# Fitting a helical minibinder to a tryptophan-rich surface

How can a small protein cover exposed tryptophan rings while accommodating the charged side chains around them? That is the problem posed by this site on a dATP/dGTP diphosphohydrolase N-terminal domain-containing protein from an Actinomycetota bacterium. All structures and outcomes here are computed, not measured.

Target sequence: MPEYGYTVIKKQIIYDDPKARRKFLSGKPDDYRGFEKHRKPHQSKSNPQLGYYWGLLVLEVTKALKALGWTVTVGRHRTSFEREWNQDDTHEWLKHNGARVGDAGENVTLSEHDLEQCSKFITNVLWICEHWLKMDIEKLKAKQPKEKDNE

Starting 70-residue binder: MEDFESEESLRMMSQENRKMSKQMFARADEMEKSGEYSKEEIEKVRKFAEYLKKDAEEYRRNWERLFGNR

A model of the two together, with the target as the first chain:
């Protein structure tokens, strides 16, 4: 049975891996009936940096990219069309490119299990926000959770 | 363990990273002309632009390997 972790931010469920959940749902017919169980993660520590990433950074970057006119091109040549850029697209893009900011030889990944790697990844995303998207980095950093608040 | 990428994702990453690479090279040139940035800051932007260019090519190559002629 699949499990999909999430954080509640601003009264919304923010999934840790929304693409995996959508992939599961895309395999179901329209009249599929199911239920969901919601519980706190049993043994894993909360990682507030993931909540910050999904609940603030991805949302703000998505708004910025949409304001720049970014869309997803589906298909090719005369049958191609554009669909609206969304949060999943932003995550896929950041997940890949955020791993490569700075040290070209080191892959930095978003990980629940490695708080140091997660923190490095967030720092890379903030660098992109500052230098490419020209966002107000001080406002973004002011909302970043402190590392010691894992209780 | 969920490293498999869809054909659409690979194509998207190649296209968008190539566009961003051009924008980031242009930004580095603007930073240099302004005289307001250190050489180190400018070089970091250029290195990222070069990475994006190489990465877009890698995604295109992977797309050809997985979904192209075999």
């Amino acid at each position: 049975m699949p499990e999909y972790g999430y954080t509640v931010i601003k009264k919304q469920i923010i999934y840790d891996d929304p693409k995996a959940r959508r992939k599961f749902l895309s395999g179901k017919p329209d009249d599929y009936r199911g239920f969901e169980k919601h519980r706190k993660p049993h043994q894993s520590k909360s990682n507030p940096q993931l909540g910050y990433y999904w609940g603030l950074l991805v949302l703000e970057v998505t708004k910025a990219l949409k304001a720049l006119g970014w869309t997803v091109t589906v298909g090719r040549h005369r049958t191609s069309f554009e669909r609206e850029w969304n949060q999943d697209d932003t995550h896929e893009w950041l997940k890949h490119n955020g791993a490569r900011v700075g040290d070209a030889g080191e892959n930095v990944t978003l990980s629940e299990h490695d708080l140091e790697q997660c923190s490095k990844f967030i720092t890379n995303v903030l660098w992109i926000c500052e230098h490419w998207l020209k966002m107000d980095i001080e406002k973004l950093k002011a909302k970043q959770p402190k590392e010691k608040d894992n209780e | 363990m969920e490293d498999f990428e869809s054909e659409e994702s690979l194509r998207m990453m190649s296209q968008e990273n190539r566009k961003m690479s051009k924008q980031m090279f242009a930004r580095a040139d603007e930073m240099e002309k302004s005289g307001e940035y250190s050489k180190e800051e400018i070089e970091k932007v250029r290195k990222f632009a070069e990475y994006l260019k190489k990465d877009a090519e890698e995604y295109r190559r992977n797309w050809e390997r997985l979904f192209g002629n075999r």

Each variant is made from the current lead, the best design so far, and compared with it. Target residues are labelled as such, and all others belong to the binder.

## The two binder helices

What does Phe48→Tyr, which adds a hydroxyl in helix 2, do for a starting design that cannot be placed reliably on the target?

Result: The variant underperforms in silico. Its placement is also uncertain, so contacts offer no explanation.

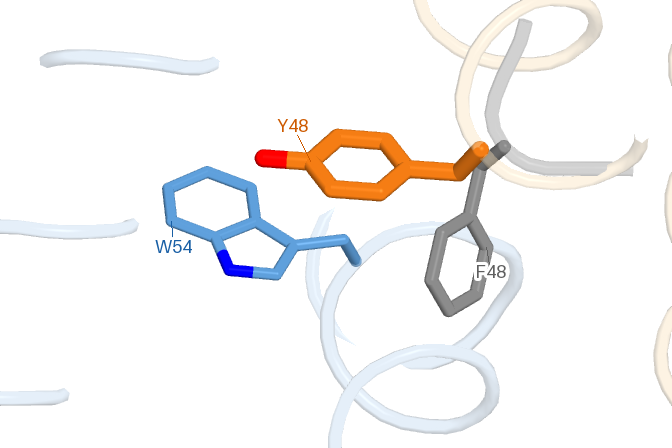
Phe48→Tyr near target Trp54, with the old binder laid onto the new pose (old side chain gray, new orange, target blue). These views use one predicted model apiece and draw its polar contacts as dashes; the text follows the consensus of the predictions, so the two can differ.

Does Arg11→Leu, which removes a charge from helix 1 of the same unplaced design, make a difference?

Result: The predicted effect is positive, and this becomes the current lead. Leu11 has no consistent target partner, so the benefit may be indirect.

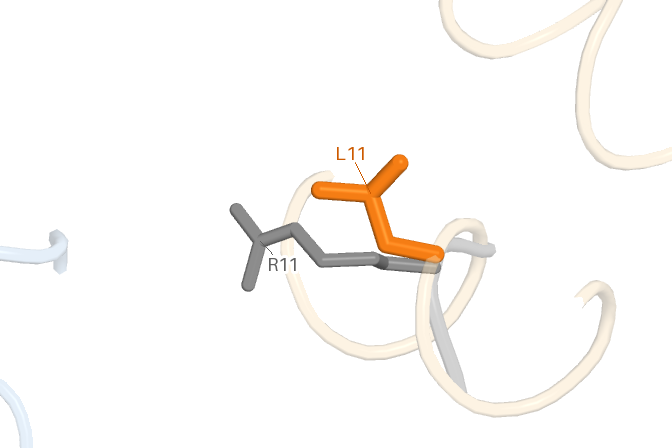
Arg11→Leu, with the old binder laid onto the new pose and no target residue close enough to draw.

## Helix 1 and the target's tryptophans

Met12 rests against target Trp85. What follows from Met12→Phe?

Result: The variant outperforms by a wide margin in silico and takes the lead. Phe12 meets target Val72, Trp85 and Asp89, while Gln15, Lys19 and Gln23 gain contacts along target Trp70 to Thr73. The rigid ring probably helps seat the whole helix.

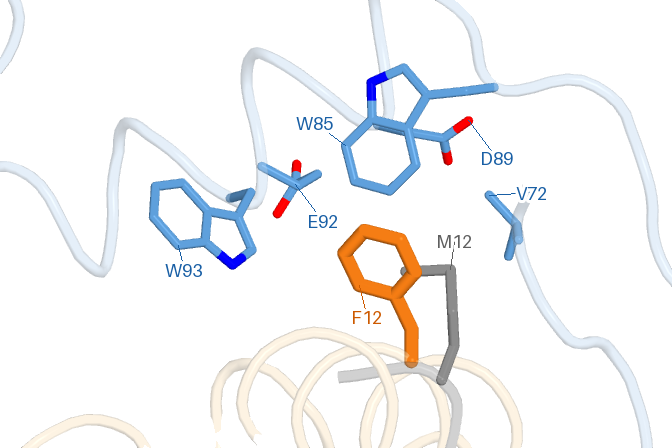
Met12→Phe near target Val72, Trp85 and Asp89, with the old binder laid onto the new pose.

Glu16 hydrogen-bonds to target Trp70 and touches target Trp85, while Met20 lies among target Trp70, Trp93 and Trp132. How does Glu16→Thr + Met20→Phe fare?

Result: It underperforms in silico. Thr16 keeps both neighbors without the hydrogen bond, Phe20 misses target Trp70, and Lys19 loses its bond to the target Thr71 backbone. Either mutation could contribute.

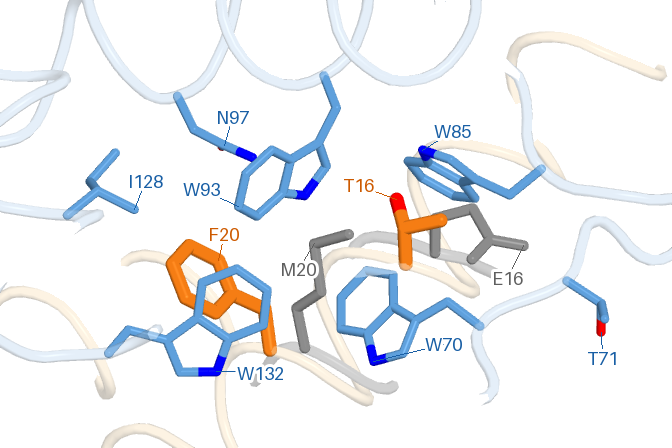
Glu16→Thr + Met20→Phe among target Trp70, Trp85, Trp93 and Trp132.

Phe4, in a loop, grazes target Arg22, and Glu58, in helix 2, has no regular partner. What if both change along with the tryptophan-facing Met20, in Phe4→Glu + Met20→Phe + Glu58→Lys?

Result: The predicted effect is negative. Neither new charge steadily engages the target, and Phe20 adds target Leu65 and Trp85, so the contacts do not explain the decline.

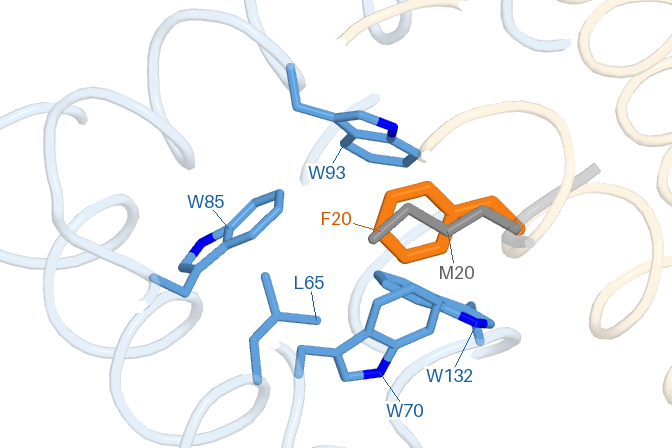
Met20→Phe beside target Leu65, Trp70, Trp85, Trp93 and Trp132.

Gln15 touches target Thr73, Lys19 engages target Trp70 and Thr71, and Met24 meets target Trp127 and Trp132. What does Gln15→Arg + Lys19→Glu + Met24→Ala do?

Result: It underperforms heavily in silico, with no dependable placement. Lost packing or the charge reversal could be responsible, but neither is isolated.

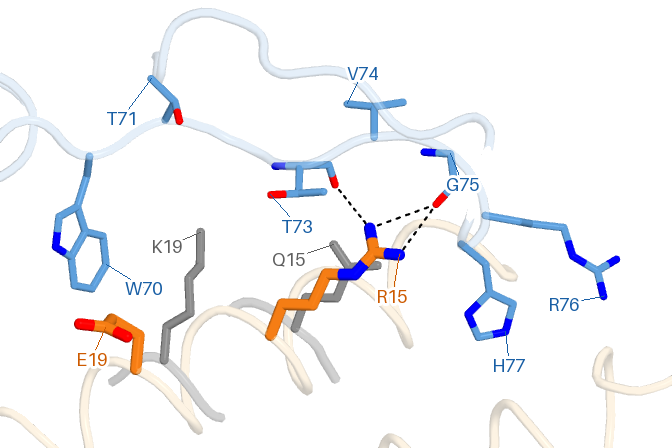
Gln15→Arg + Lys19→Glu near target Trp70, Thr71, Thr73 and Arg76.

And Gln15→Lys alone, at the contact with target Thr73?

Result: The predicted effect is strongly negative. Lys15 only brushes that threonine, Glu7 loses its salt bridge to target Arg76, and Glu16 its hydrogen bond to target Trp70. Positive charge may be unwelcome here, which would also fit the Arg15 variant.

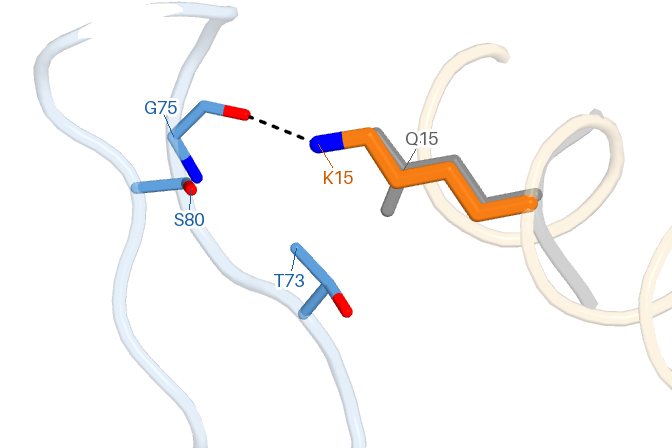
Gln15→Lys beside target Thr73, Gly75 and Ser80.

What does Met20→Phe do by itself, where methionine touches target Trp70, Trp93 and Trp132?

Result: The variant underperforms sharply in silico, and its position becomes uncertain. With these neighboring residues, flexible methionine may fit more easily than a rigid ring.

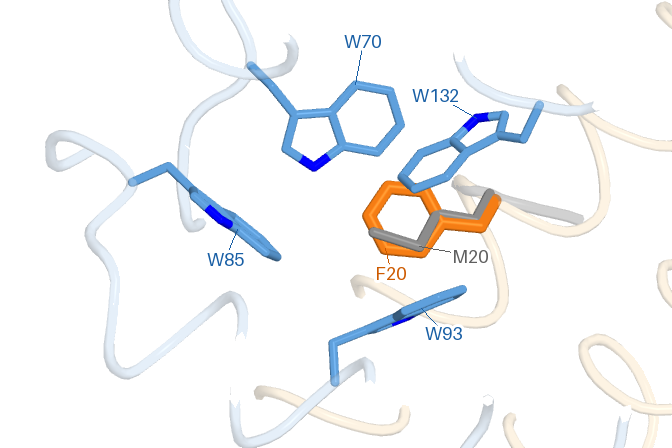
Met20→Phe near target Trp70, Trp85, Trp93 and Trp132, with the variant laid onto the earlier pose.

Gln23 touches target Trp70 and hydrogen-bonds to target Trp132. What about Phe4→Glu + Glu16→Thr + Gln23→Ser, which also replaces the ring near target Arg22 and the acid beside target Trp70 and Trp85?

Result: The combination outperforms in silico, and all three mutations carry forward. Glu4 has no steady partner, Thr16 rests on target Trp85, and Ser23 keeps the hydrogen bond while packing against both its tryptophans. Met20 gains target Leu65, and Lys19 trades its backbone bond for a salt bridge to target Glu82. Smaller side chains may let the helix settle differently.

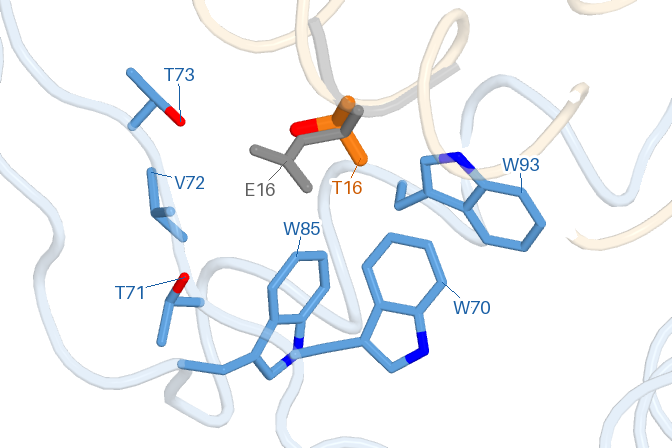
Glu16→Thr near target Trp70, Trp85 and Trp93.

Met20 now contacts target Leu65, Trp70, Trp85, Trp93 and Trp132. How does the similarly sized but polar Met20→Gln compare?

Result: A large negative effect is predicted. Gln20 hydrogen-bonds to target Trp93 and Asn97 but leaves target Leu65, Trp70 and Trp85. The new bonds probably cannot repay the lost hydrophobic burial.

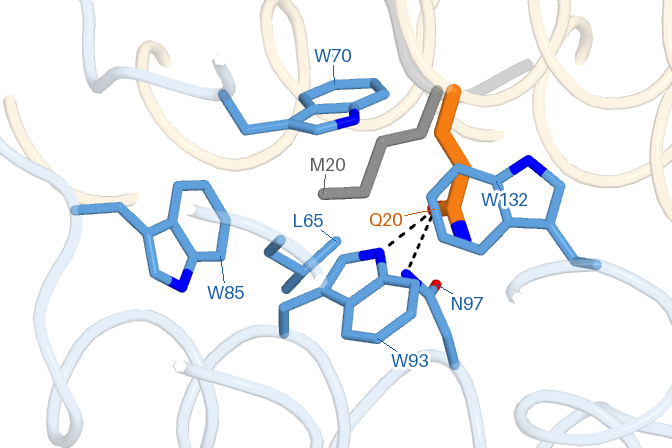
Met20→Gln among target Leu65, Trp70, Trp93, Asn97 and Trp132.

Thr16 touches target Trp85, while Arg27 bonds to the target His131 backbone and lies along target Trp132 and Lys134. What comes of Thr16→Ala + Arg27→Gln?

Result: In silico, the pair underperforms. Ala16 only skims nearby tryptophans, and Gln27 scarcely reaches target His131 and Lys134. Lost contact may outweigh any relief of repulsion from that lysine.

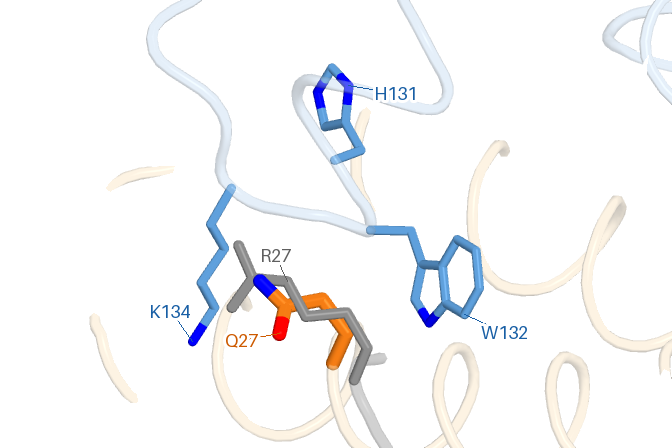
Arg27→Gln beside target His131, Trp132 and Lys134.

Ser9 has no lasting target contact, and Met20 still sits in the tryptophan cluster. How does Ser9→Phe + Met20→Phe fare?

Result: It outperforms in silico and becomes the current lead. Phe9 lies against target Glu92 and His96, Phe20 keeps methionine's partners, and Lys19 returns to the target Thr71 backbone. Phe9 may supply the gain, or Thr16 and Ser23 together may now leave room for Phe20. This variant cannot separate those explanations.

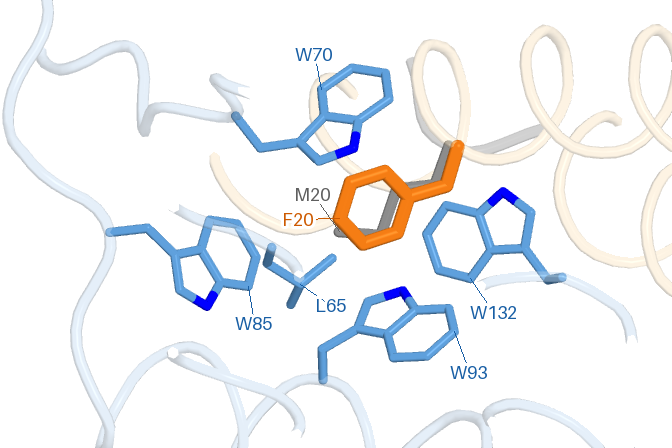
Met20→Phe among target Leu65, Trp70, Trp85, Trp93 and Trp132.

Lys19 lies on target Trp70, and Arg27 on target Trp132 and Lys134, each also bonding to target backbone. What happens with Lys19→Glu + Arg27→Lys?

Result: The predicted effect is strongly negative, and no reliable binding mode remains. Glutamate cannot donate lysine's hydrogen bond, and lysine has less reach than arginine, so either change may matter.

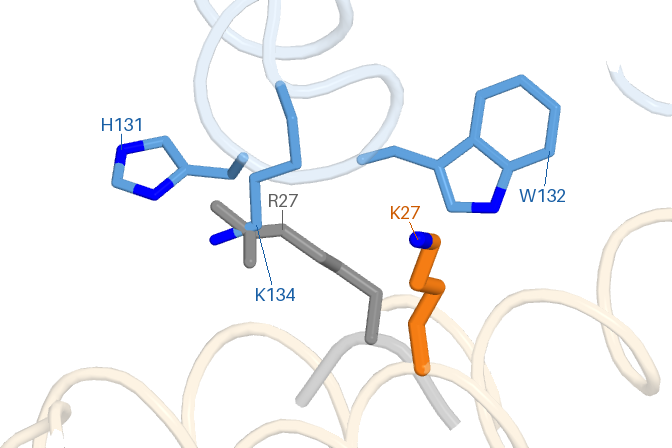
Arg27→Lys near target His131, Trp132 and Lys134.

## The aromatic center and the helix 2 flank

Lys19 and Ser23 share target Trp70, and Tyr51 in helix 2 leans on target Arg100. What does Lys19→Glu + Ser23→Gln + Tyr51→Ile bring?

Result: It underperforms greatly in silico. Glu19 loses the bond to target Thr71, Gln23 leaves target Trp70, and Ile51 retains its partner. Every variant containing Glu19 fares poorly, although none tests it alone.

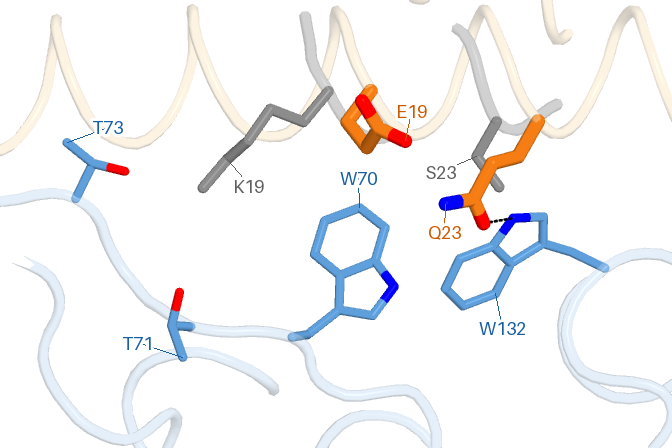
Lys19→Glu + Ser23→Gln near target Trp70, Thr71, Thr73 and Trp132.

Phe12 covers target Val72, Trp85, Asp89 and Glu92, and Phe20 occupies the tryptophan cluster. What is the effect of Phe12→Asn + Phe20→Leu?

Result: The prediction is strongly negative, and the binder has no trustworthy placement. Removing both rings probably strips away much of its hydrophobic anchoring.

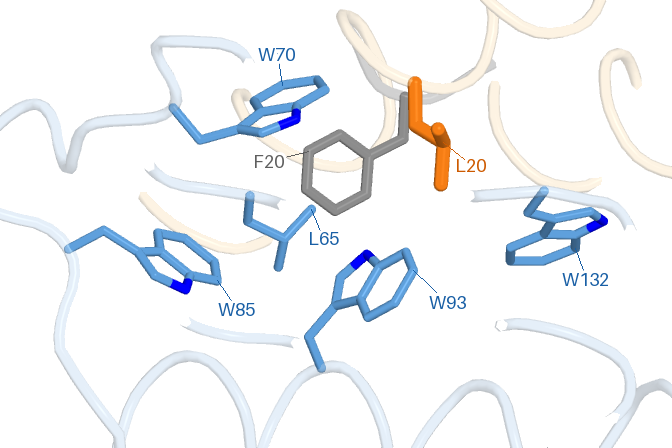
Phe20→Leu among target Leu65, Trp70, Trp85, Trp93 and Trp132.

Leu52, in helix 2, meets target Trp93 and Asn97. How does Leu52→Phe compare?

Result: It underperforms markedly in silico. Phe52 exchanges target Trp93 for target Val101, while Phe20 loses target Leu65 and Trp85. The extra bulk may shift helix 1 out of position.

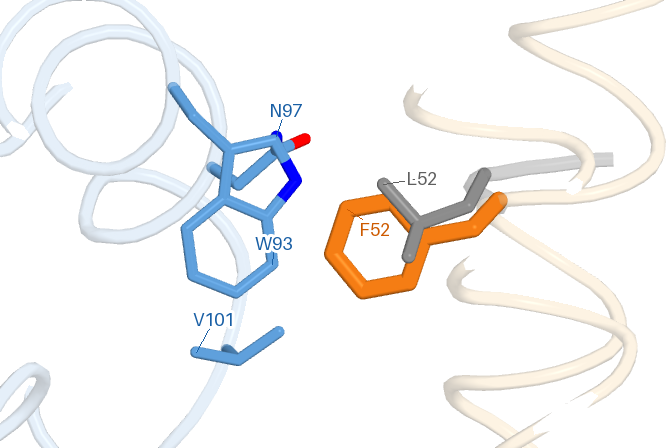
Leu52→Phe beside target Trp93, Asn97 and Val101.

Farther along helix 2, Trp63 lies against target Arg76. What does Trp63→Glu change?

Result: The predicted effect is about neutral, and the current lead keeps Trp63. Glu63 forms a salt bridge with that arginine, but the backbones of Phe67 and Arg70 lose their hydrogen bonds to it, perhaps an even trade.

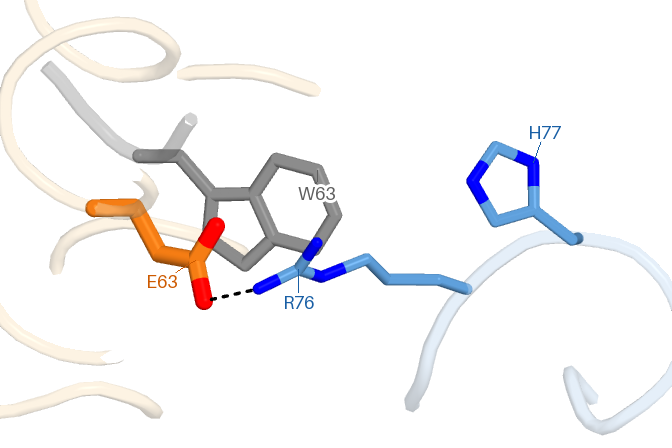
Trp63→Glu beside target Arg76 and His77.

Phe20 touches target Leu65 and the surrounding tryptophans. What does Phe20→Leu do alone?

Result: A large negative effect is predicted. Leu20 keeps target Trp70, Trp93 and Trp132 but misses target Leu65 and Trp85. Branched leucine apparently lacks the reach that phenylalanine or methionine can provide.

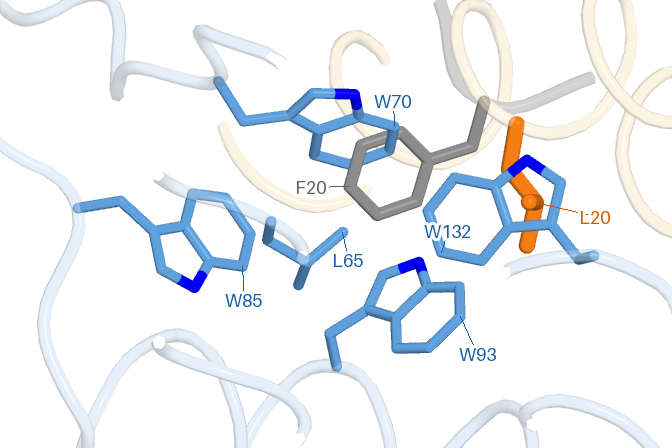
Phe20→Leu near target Leu65, Trp70, Trp85, Trp93 and Trp132.

## The interface as a whole

The best design is the Ser9→Phe + Met20→Phe variant, which inherits Phe4→Glu + Arg11→Leu + Met12→Phe + Glu16→Thr + Gln23→Ser. It far outperforms the start in silico and has a confidently predicted interface.

Final sequence: MEDEESEEFLLFMSQTNRKFSKSMFARADEMEKSGEYSKEEIEKVRKFAEYLKKDAEEYRRNWERLFGNR

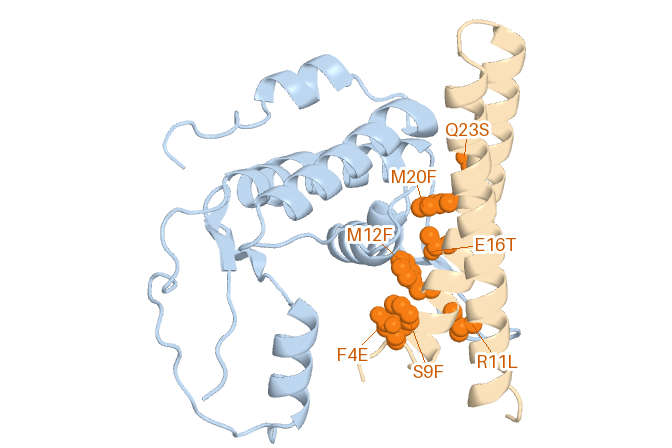
The final complex, with the target pale blue, the binder pale orange and side chains that differ from the start as orange spheres.

The predictions favor a helix 1 anchored by an aromatic ring at position 12 and a hydrophobic side chain at 20 that reaches target Leu65 and Trp85. Phenylalanine at 20 depends on context, appearing in an improved design only alongside Phe9, Thr16 and Ser23. Around this center, they favor neutral glutamine at 15 and, less certainly, compact polar residues at 16 and 23 and long hydrogen-bond donors at 19 and 27. On helix 2, Phe48 and Leu52 complete the modelled packing around target Trp93, while position 63 accepts tryptophan or glutamate.

The predictions disfavor glutamine or leucine at 20, lysine at 15, phenylalanine at 52 and, on the evidence of combinations only, glutamate at 19.